# Side-chain changes in a minibinder against a bacterial nucleotidyltransferase domain

A site that places greasy helical side chains beside an open strand edge poses a double problem: a binder must cover the hydrophobic surface while supplying partners for polar backbone groups. Here the site belonged to a bacterial polymerase beta nucleotidyltransferase domain-containing protein, and its partner was an 80-residue minibinder.

Target sequence: MNKIYAEHEISGIVGPILKAYDVNRAWLFGSYARGDASEESDIDLRIEGGQIKGMFGLGRLYDELTSALKKPVDLVTTEALSHKANVHRVSRFRSNIEEEEKLIYEKQEY

Starting binder: MEEQKELADEIIPPPNMVNRDGDYVKYTFLFPGGDELIIRVLEEGNRVRVIVDIISPNEKIRRYFYNLLDMIAKVAPMFQ

Structure prediction before any mutation:
């Protein structure tokens, strides 16, 4: 699908999926967070927490997100940022996220 | 196939990134010290193609990961 989503459209689509996985928070980053997304842009998402078991558990979440959005997704976990492992690659990636990210989902504590 | 994925999920923790790389879904694990484990998965009908890359400056770490993955492949028939 060659659509450029508004932020609230993305939030509305991913929210129910993230809730089903018990994700705590999610942020947009990249071009959608900056407001310069094109029809070819991937949707860049960072998630925190969740009941996600193993490699294929995260892959299943990825599949649900891409199917619902009908666009490629770059899915990143917060745990990558907290490891502080690779200064060259991880640091650059983390810096871009922290400068521009926008919160689009937060689990409701009721 | 789903049983094999459930078994793999008991051994392989969630990756740090998941994204599309051509026809493959790429799972990226980032480790302290700059090591990376990259697993690319392509499902082709009834078959699954898996490509594993280990990027590490330390040869002992690379050898350890390859040996571990080879052992897992012999127990879990997700590799062809």
């Amino acid at each position: 699908m060659n659509k450029i989503y508004a932020e609230h459209e993305i939030s509305g689509i991913v929210g129910p999926i993230l809730k089903a996985y018990d994700v705590n928070r999610a942020w947009l980053f990249g071009s959608y967070a900056r407001g310069d997304a094109s029809e070819e842009s991937d949707i860049d998402l960072r998630i925190e927490g969740g009941q996600i078991k193993g490699m294929f558990g995260l892959g299943r979440l990825y599949d649900e997100l891409t199917s619902a959005l009908k666009k490629p997704v770059d899915l990143v976990t917060t745990e990558a940022l907290s490891h502080k492992a690779n200064v060259h690659r991880v640091s650059r990636f983390r810096s871009n996220i922290e400068e521009e990210e926008k919160l689009i989902y937060e689990k409701q504590e009721y | 196939m789903e049983e094999q994925k459930e078994l793999a999920d008991e051994i392989i923790p969630p990756p740090n990134m998941v994204n599309r790389d051509g026809d493959y879904v790429k799972y990226t694990f980032l480790f302290p010290g700059g090591d990376e484990l990259i697993i690319r998965v392509l499902e082709e009908g009834n078959r699954v193609r898996v490509i594993v890359d280990i990027i590490s400056p330390n040869e002992k770490i690379r050898r350890y990961f390859y040996n571990l993955l080879d052992m897992i492949a012999k127990v879990a028939p997700m590799f062809q």

All structures and binding effects described here are model predictions, not experimental findings.

Initially, the binder's first strand paired with target Leu75 and Thr77, while its helices and sheet gathered around target Met55 and Phe56. Each step was made on, and compared with, the working design, the best sequence up to that point.

## Step 1: N16S

N16S was predicted to give a worse binder and was discarded. In the binder's first strand, Asn16 formed a backbone hydrogen bond with target Thr77 and rested against Ala80. Serine kept the bond but lost the Ala80 contact, perhaps because it was too short.

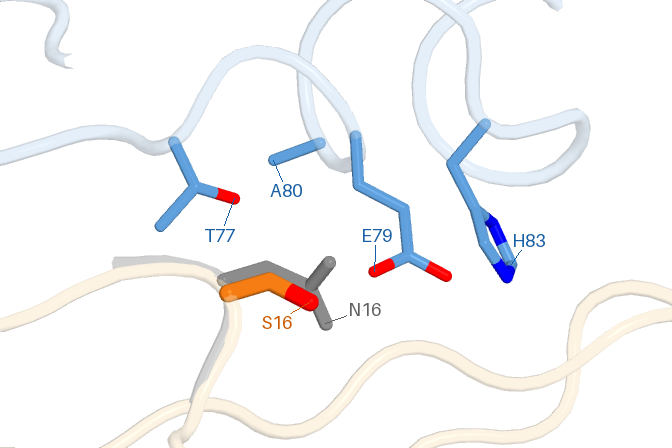
N16S near target Thr77 and Ala80, with the old side chain gray, the new one orange and target residues blue. In every panel, a dashed line is a polar contact in that particular model; the discussion ignores those that don't recur across predictions.

## Step 2: V18F

The V18F variant was expected to bind far worse and was dropped. On the same strand, Val18 fitted against target Leu58 and Tyr62 while its backbone paired with Leu75. The variant could not be placed reliably, suggesting that a phenyl ring was too bulky for this space.

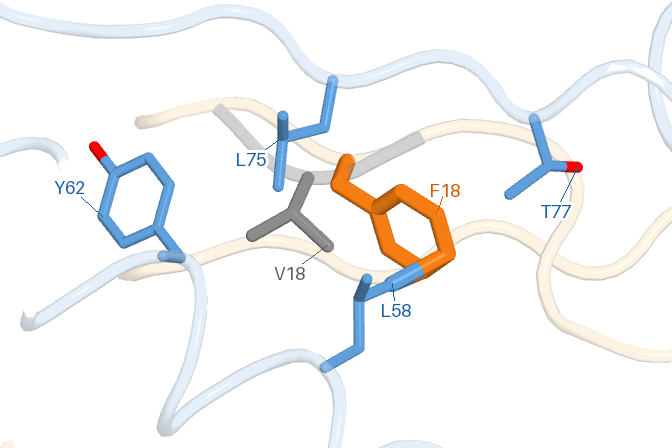
V18F among target Leu58, Tyr62, Leu75 and Thr77.

## Step 3: N16R/R20K

Variant N16R/R20K was modelled as strongly affinity-lowering and was rejected. Binder Asn16 and Arg20 had made backbone hydrogen bonds to target Thr77 and Tyr62, respectively. No dependable complex emerged, and the effects of the two changes could not be separated.

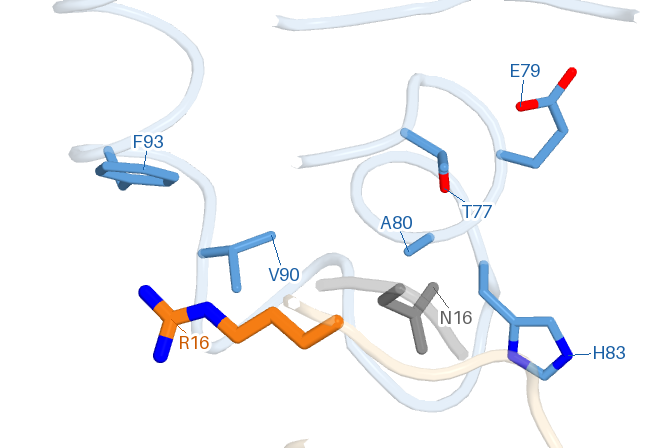
N16R near target Thr77, Glu79, Ala80 and His83.

## Step 4: D9Y/G34S

The D9Y/G34S changes severely compromised predicted affinity and were not kept. Asp9, in the binder's first helix, had hydrogen-bonded to the backbone of target Met55, Phe56 and Gly57, whereas third-strand Gly34 only grazed target Ala85. The variant's binding position was uncertain. A carboxylate suits the free amide groups at the start of a helix, so its loss was a plausible cause, although G34S may have contributed.

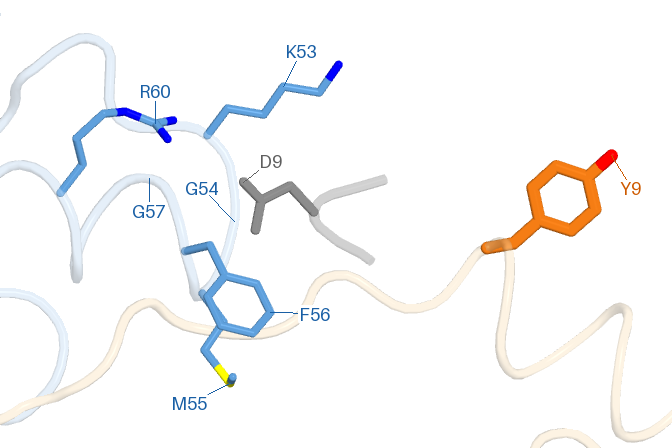
D9Y superimposed on the earlier design's pose, beside target Lys53 through Gly57 and Arg60.

## Step 5: P57K

P57K gave a better binder by prediction and became the working design. Neither proline nor lysine at this binder loop position touched the target consistently, so the contacts did not explain the gain.

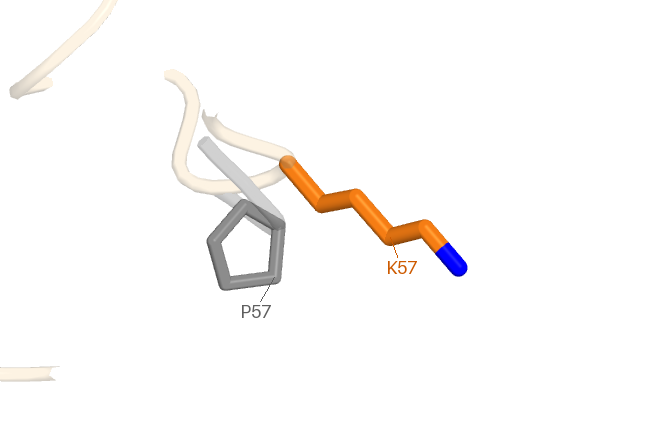
P57K with the old binder overlaid on the new pose and no target residue near enough to draw.

## Step 6: Q4M/N46D

The Q4M/N46D variant was computed to bind worse and was set aside. Binder positions 4, in the first helix, and 46, in a loop, lacked lasting target contacts before and after, leaving the decline unexplained.

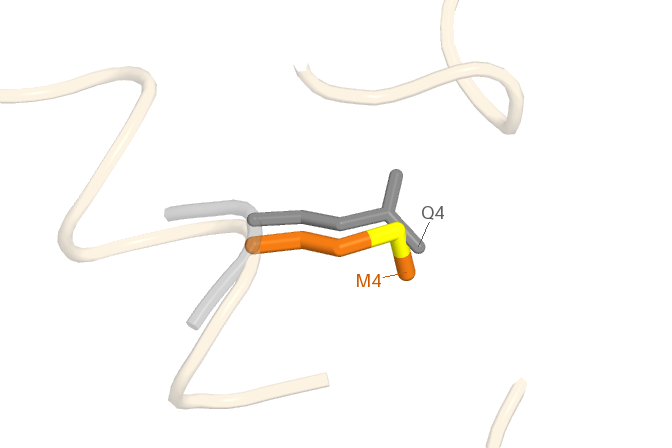
Q4M, with no target residue close enough to show.

## Step 7: Q4M/D35S

Variant Q4M/D35S was predicted to be strongly affinity-enhancing, and both changes joined P57K in the working design. Neither new residue engaged the target steadily, and the former Asp35, in the third strand, had merely brushed target Ala85.

Elsewhere, binder Asn19 gained a hydrogen bond to target Asp74, and binder Tyr27 and Leu68 settled against target Phe56 as binder Phe79 withdrew from it. This suggested an indirect adjustment of the fit. Neither change was tested alone, so the credit belonged to the pair.

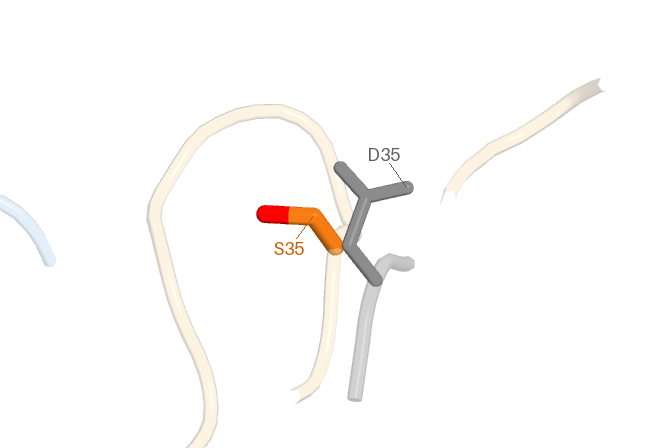
D35S with the old binder overlaid on the new pose and no target residue within drawing range.

## Step 8: N16W

The N16W change sharply reduced computed affinity and was discarded. Tryptophan preserved the backbone bond to target Thr77 and reached Val76 and Phe93, but binder Tyr27, Val41 and Leu68 all parted from target Phe56. The large ring apparently won local contacts at the expense of more valuable ones.

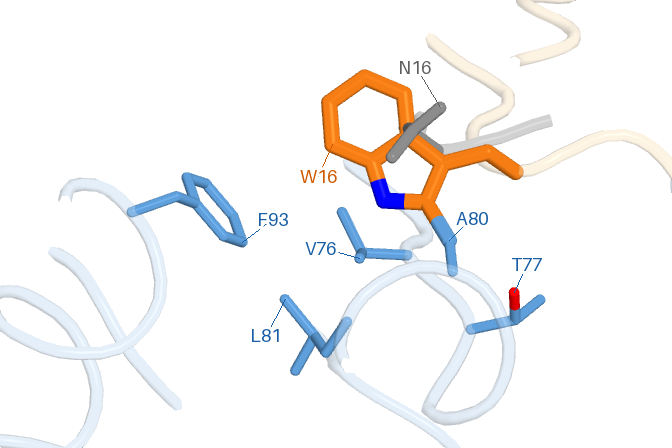
N16W beside target Val76, Thr77 and Phe93.

## Step 9: N19T

N19T was modelled as a roughly neutral change, and the working design retained asparagine. First-strand Thr19 still lay against target Asp74 but lacked the hydrogen bond. Meanwhile, binder Met17 met target Phe93 and binder Arg20 met target Pro72. Either these contacts compensated or the bond mattered little.

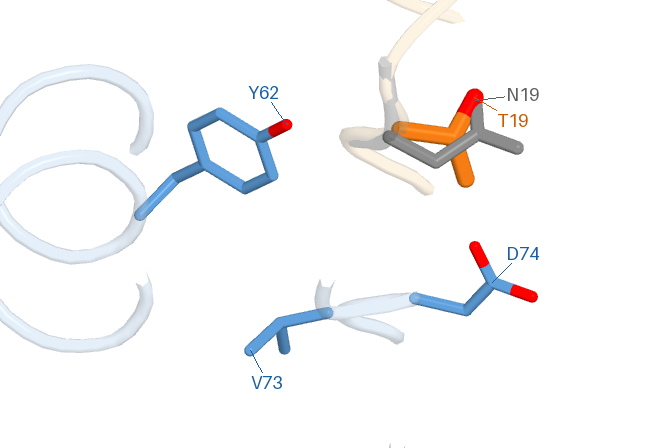
N19T near target Tyr62, Val73 and Asp74.

## Step 10: E10D/Y27V

The E10D/Y27V variant was expected to bind much more weakly and was rejected. Glu10, in the binder's first helix, had formed a salt bridge with target Lys53, and second-strand Tyr27 had covered target Met55, Phe56 and Gly59. No trustworthy arrangement was found for the variant. Both side chains became shorter, and either might have fallen short of its partners.

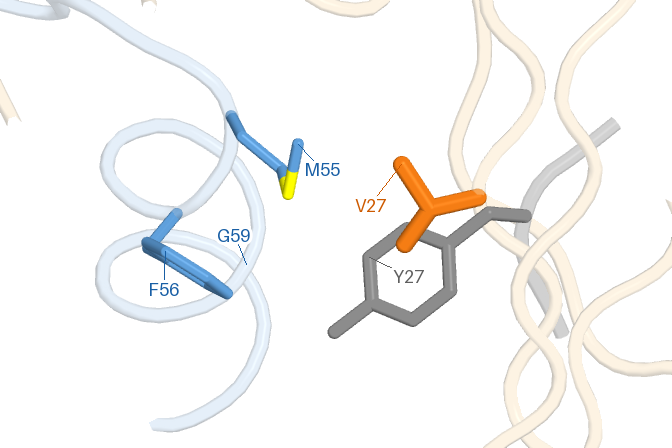
Y27V beside target Met55, Phe56 and Gly59.

## Step 11: D9T

Variant D9T was computed to be affinity-lowering and was dropped. By now, binder Asp9 both capped the target helix at Met55 through Gly57 and formed a salt bridge with Arg60. Threonine exchanged these interactions for a hydrogen bond to the backbone of target Lys53, consistent with a need for the carboxylate. Binder Val41 also left target Phe56, while binder Met17 reached target Phe93.

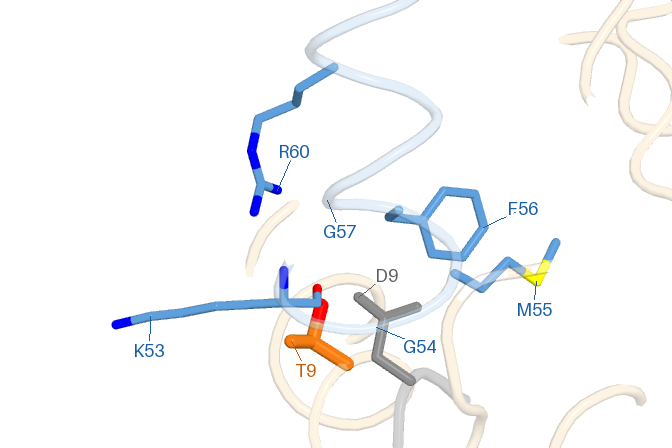
D9T beside target Lys53 through Gly57 and Arg60.

## Step 12: D9E

The D9E change compromised predicted affinity, so aspartate stayed. Glutamate retained the salt bridge to target Arg60 and contact with Lys53, but lost the helix-capping bonds. Charge alone therefore seemed insufficient: the extra methylene probably carried the carboxylate out of position.

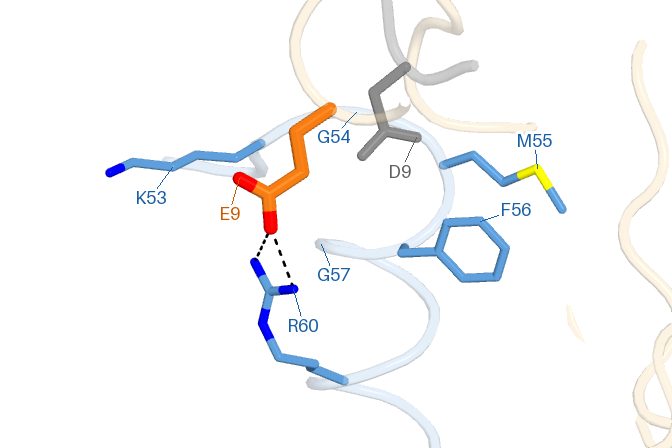
D9E with target Lys53 through Gly57 and Arg60.

## Step 13: I12P/N16E

I12P/N16E was predicted to give a far worse binder and was not adopted. Binder loop residue Ile12 had met target Met55 through both side-chain contact and a backbone hydrogen bond, while Asn16 had paired with target Thr77. The variant had no well-defined placement. Proline lacks an amide hydrogen and restricts the backbone, which could have disturbed the loop, but N16E might also have been responsible.

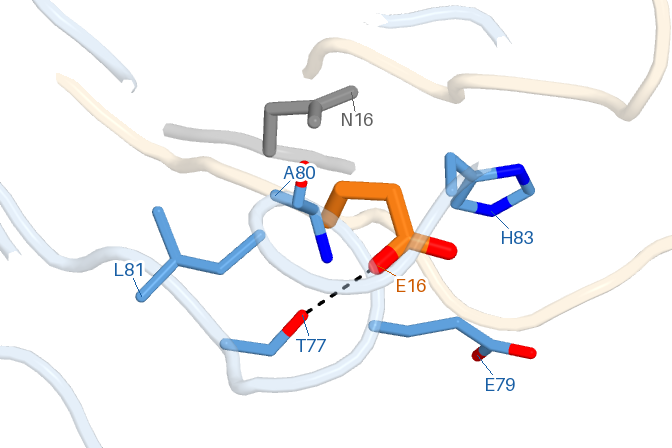
N16E near target Thr77, Glu79, Ala80 and His83.

## Step 14: N16S/V41S

The N16S/V41S variant bound far worse in the prediction and was discarded. Ser16 only skimmed the target strand, without the Thr77 bond, and third-strand Ser41 gave up valine's contact with target Phe56. Binder Ala8 also lost target Phe56, and binder Ile12 detached from target Met55. N16S had been unfavorable alone in an earlier background, and a polar group at position 41 may have compounded the damage.

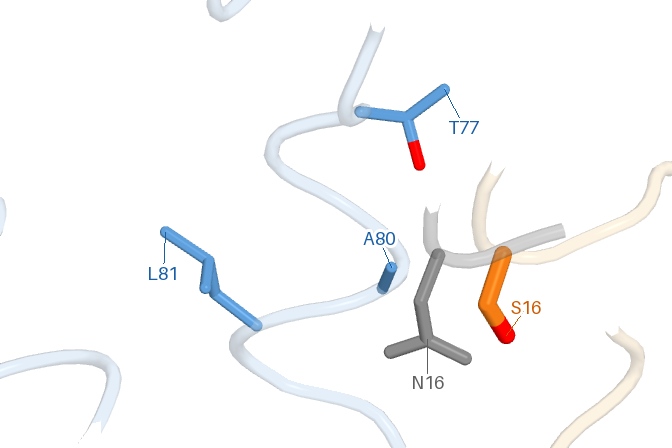
N16S beside target Thr77, Ala80 and Leu81.

## Step 15: P32Y

Variant P32Y was modelled as roughly affinity-preserving, and the working design kept proline. In a binder loop, Pro32 touched target Ala85, whereas tyrosine extended to His83 and Lys84 as well. Extra contact in this region apparently added little.

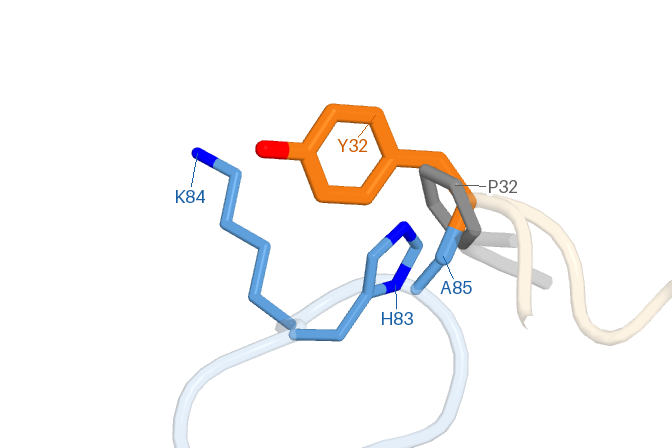
P32Y near target His83, Lys84 and Ala85, with the old binder overlaid on the new pose.

## Step 16: P32G/V41L

The P32G/V41L changes greatly lowered expected affinity and were rejected. Gly32 made only faint contact with target His83 and Ala85, and Leu41 faced target Met55 instead of Phe56. Binder Leu30 reached target Ala80, and binder Gly34 gained a backbone bond to target Ala85. However, binder Tyr27 and Leu68 left target Phe56, and binder Asn19 lost its bond to target Asp74. Uncovering Phe56 was a plausible cost, though it could not be assigned to either change.

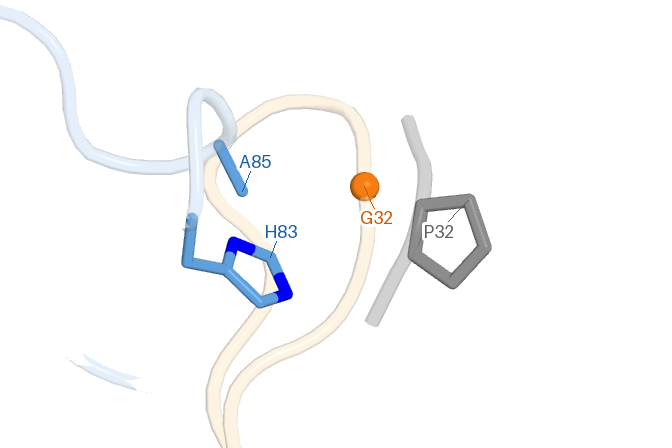
P32G near target His83 and Ala85, with the old binder overlaid on the new pose.

## The resulting design: Q4M/D35S/P57K

The best design carried Q4M/D35S/P57K and was predicted to bind far better than the start, with a confidently modelled interface. None of its new side chains contacted the target steadily.

Final binder: MEEMKELADEIIPPPNMVNRDGDYVKYTFLFPGGSELIIRVLEEGNRVRVIVDIISKNEKIRRYFYNLLDMIAKVAPMFQ

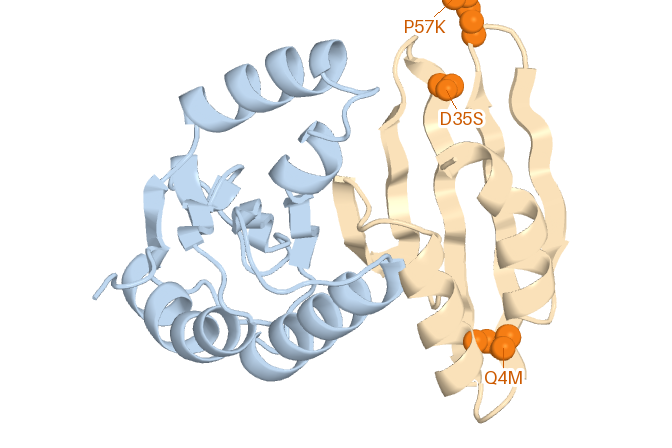
The final complex, with the target pale blue, the binder pale orange and the Q4M/D35S/P57K side chains as orange spheres.

For this target, the predictions favored aspartate at binder position 9, with the length and charge to cap the target helix and pair with Arg60. They favored hydrophobic cover for target Met55 and Phe56, supplied by binder Ile12, Tyr27, Phe29, Ile39, Val41 and Leu68, although these were not varied individually. Along the target strand, they preferred backbone pairing through binder Asn16 and a compact Val18.

Binder positions 19 and 32 tolerated threonine and tyrosine, respectively, and positions outside the direct contacts were worth varying. The predictions argued against large rings at 16 or 18, replacements for Asp9, and new contacts gained at the cost of uncovering target Phe56.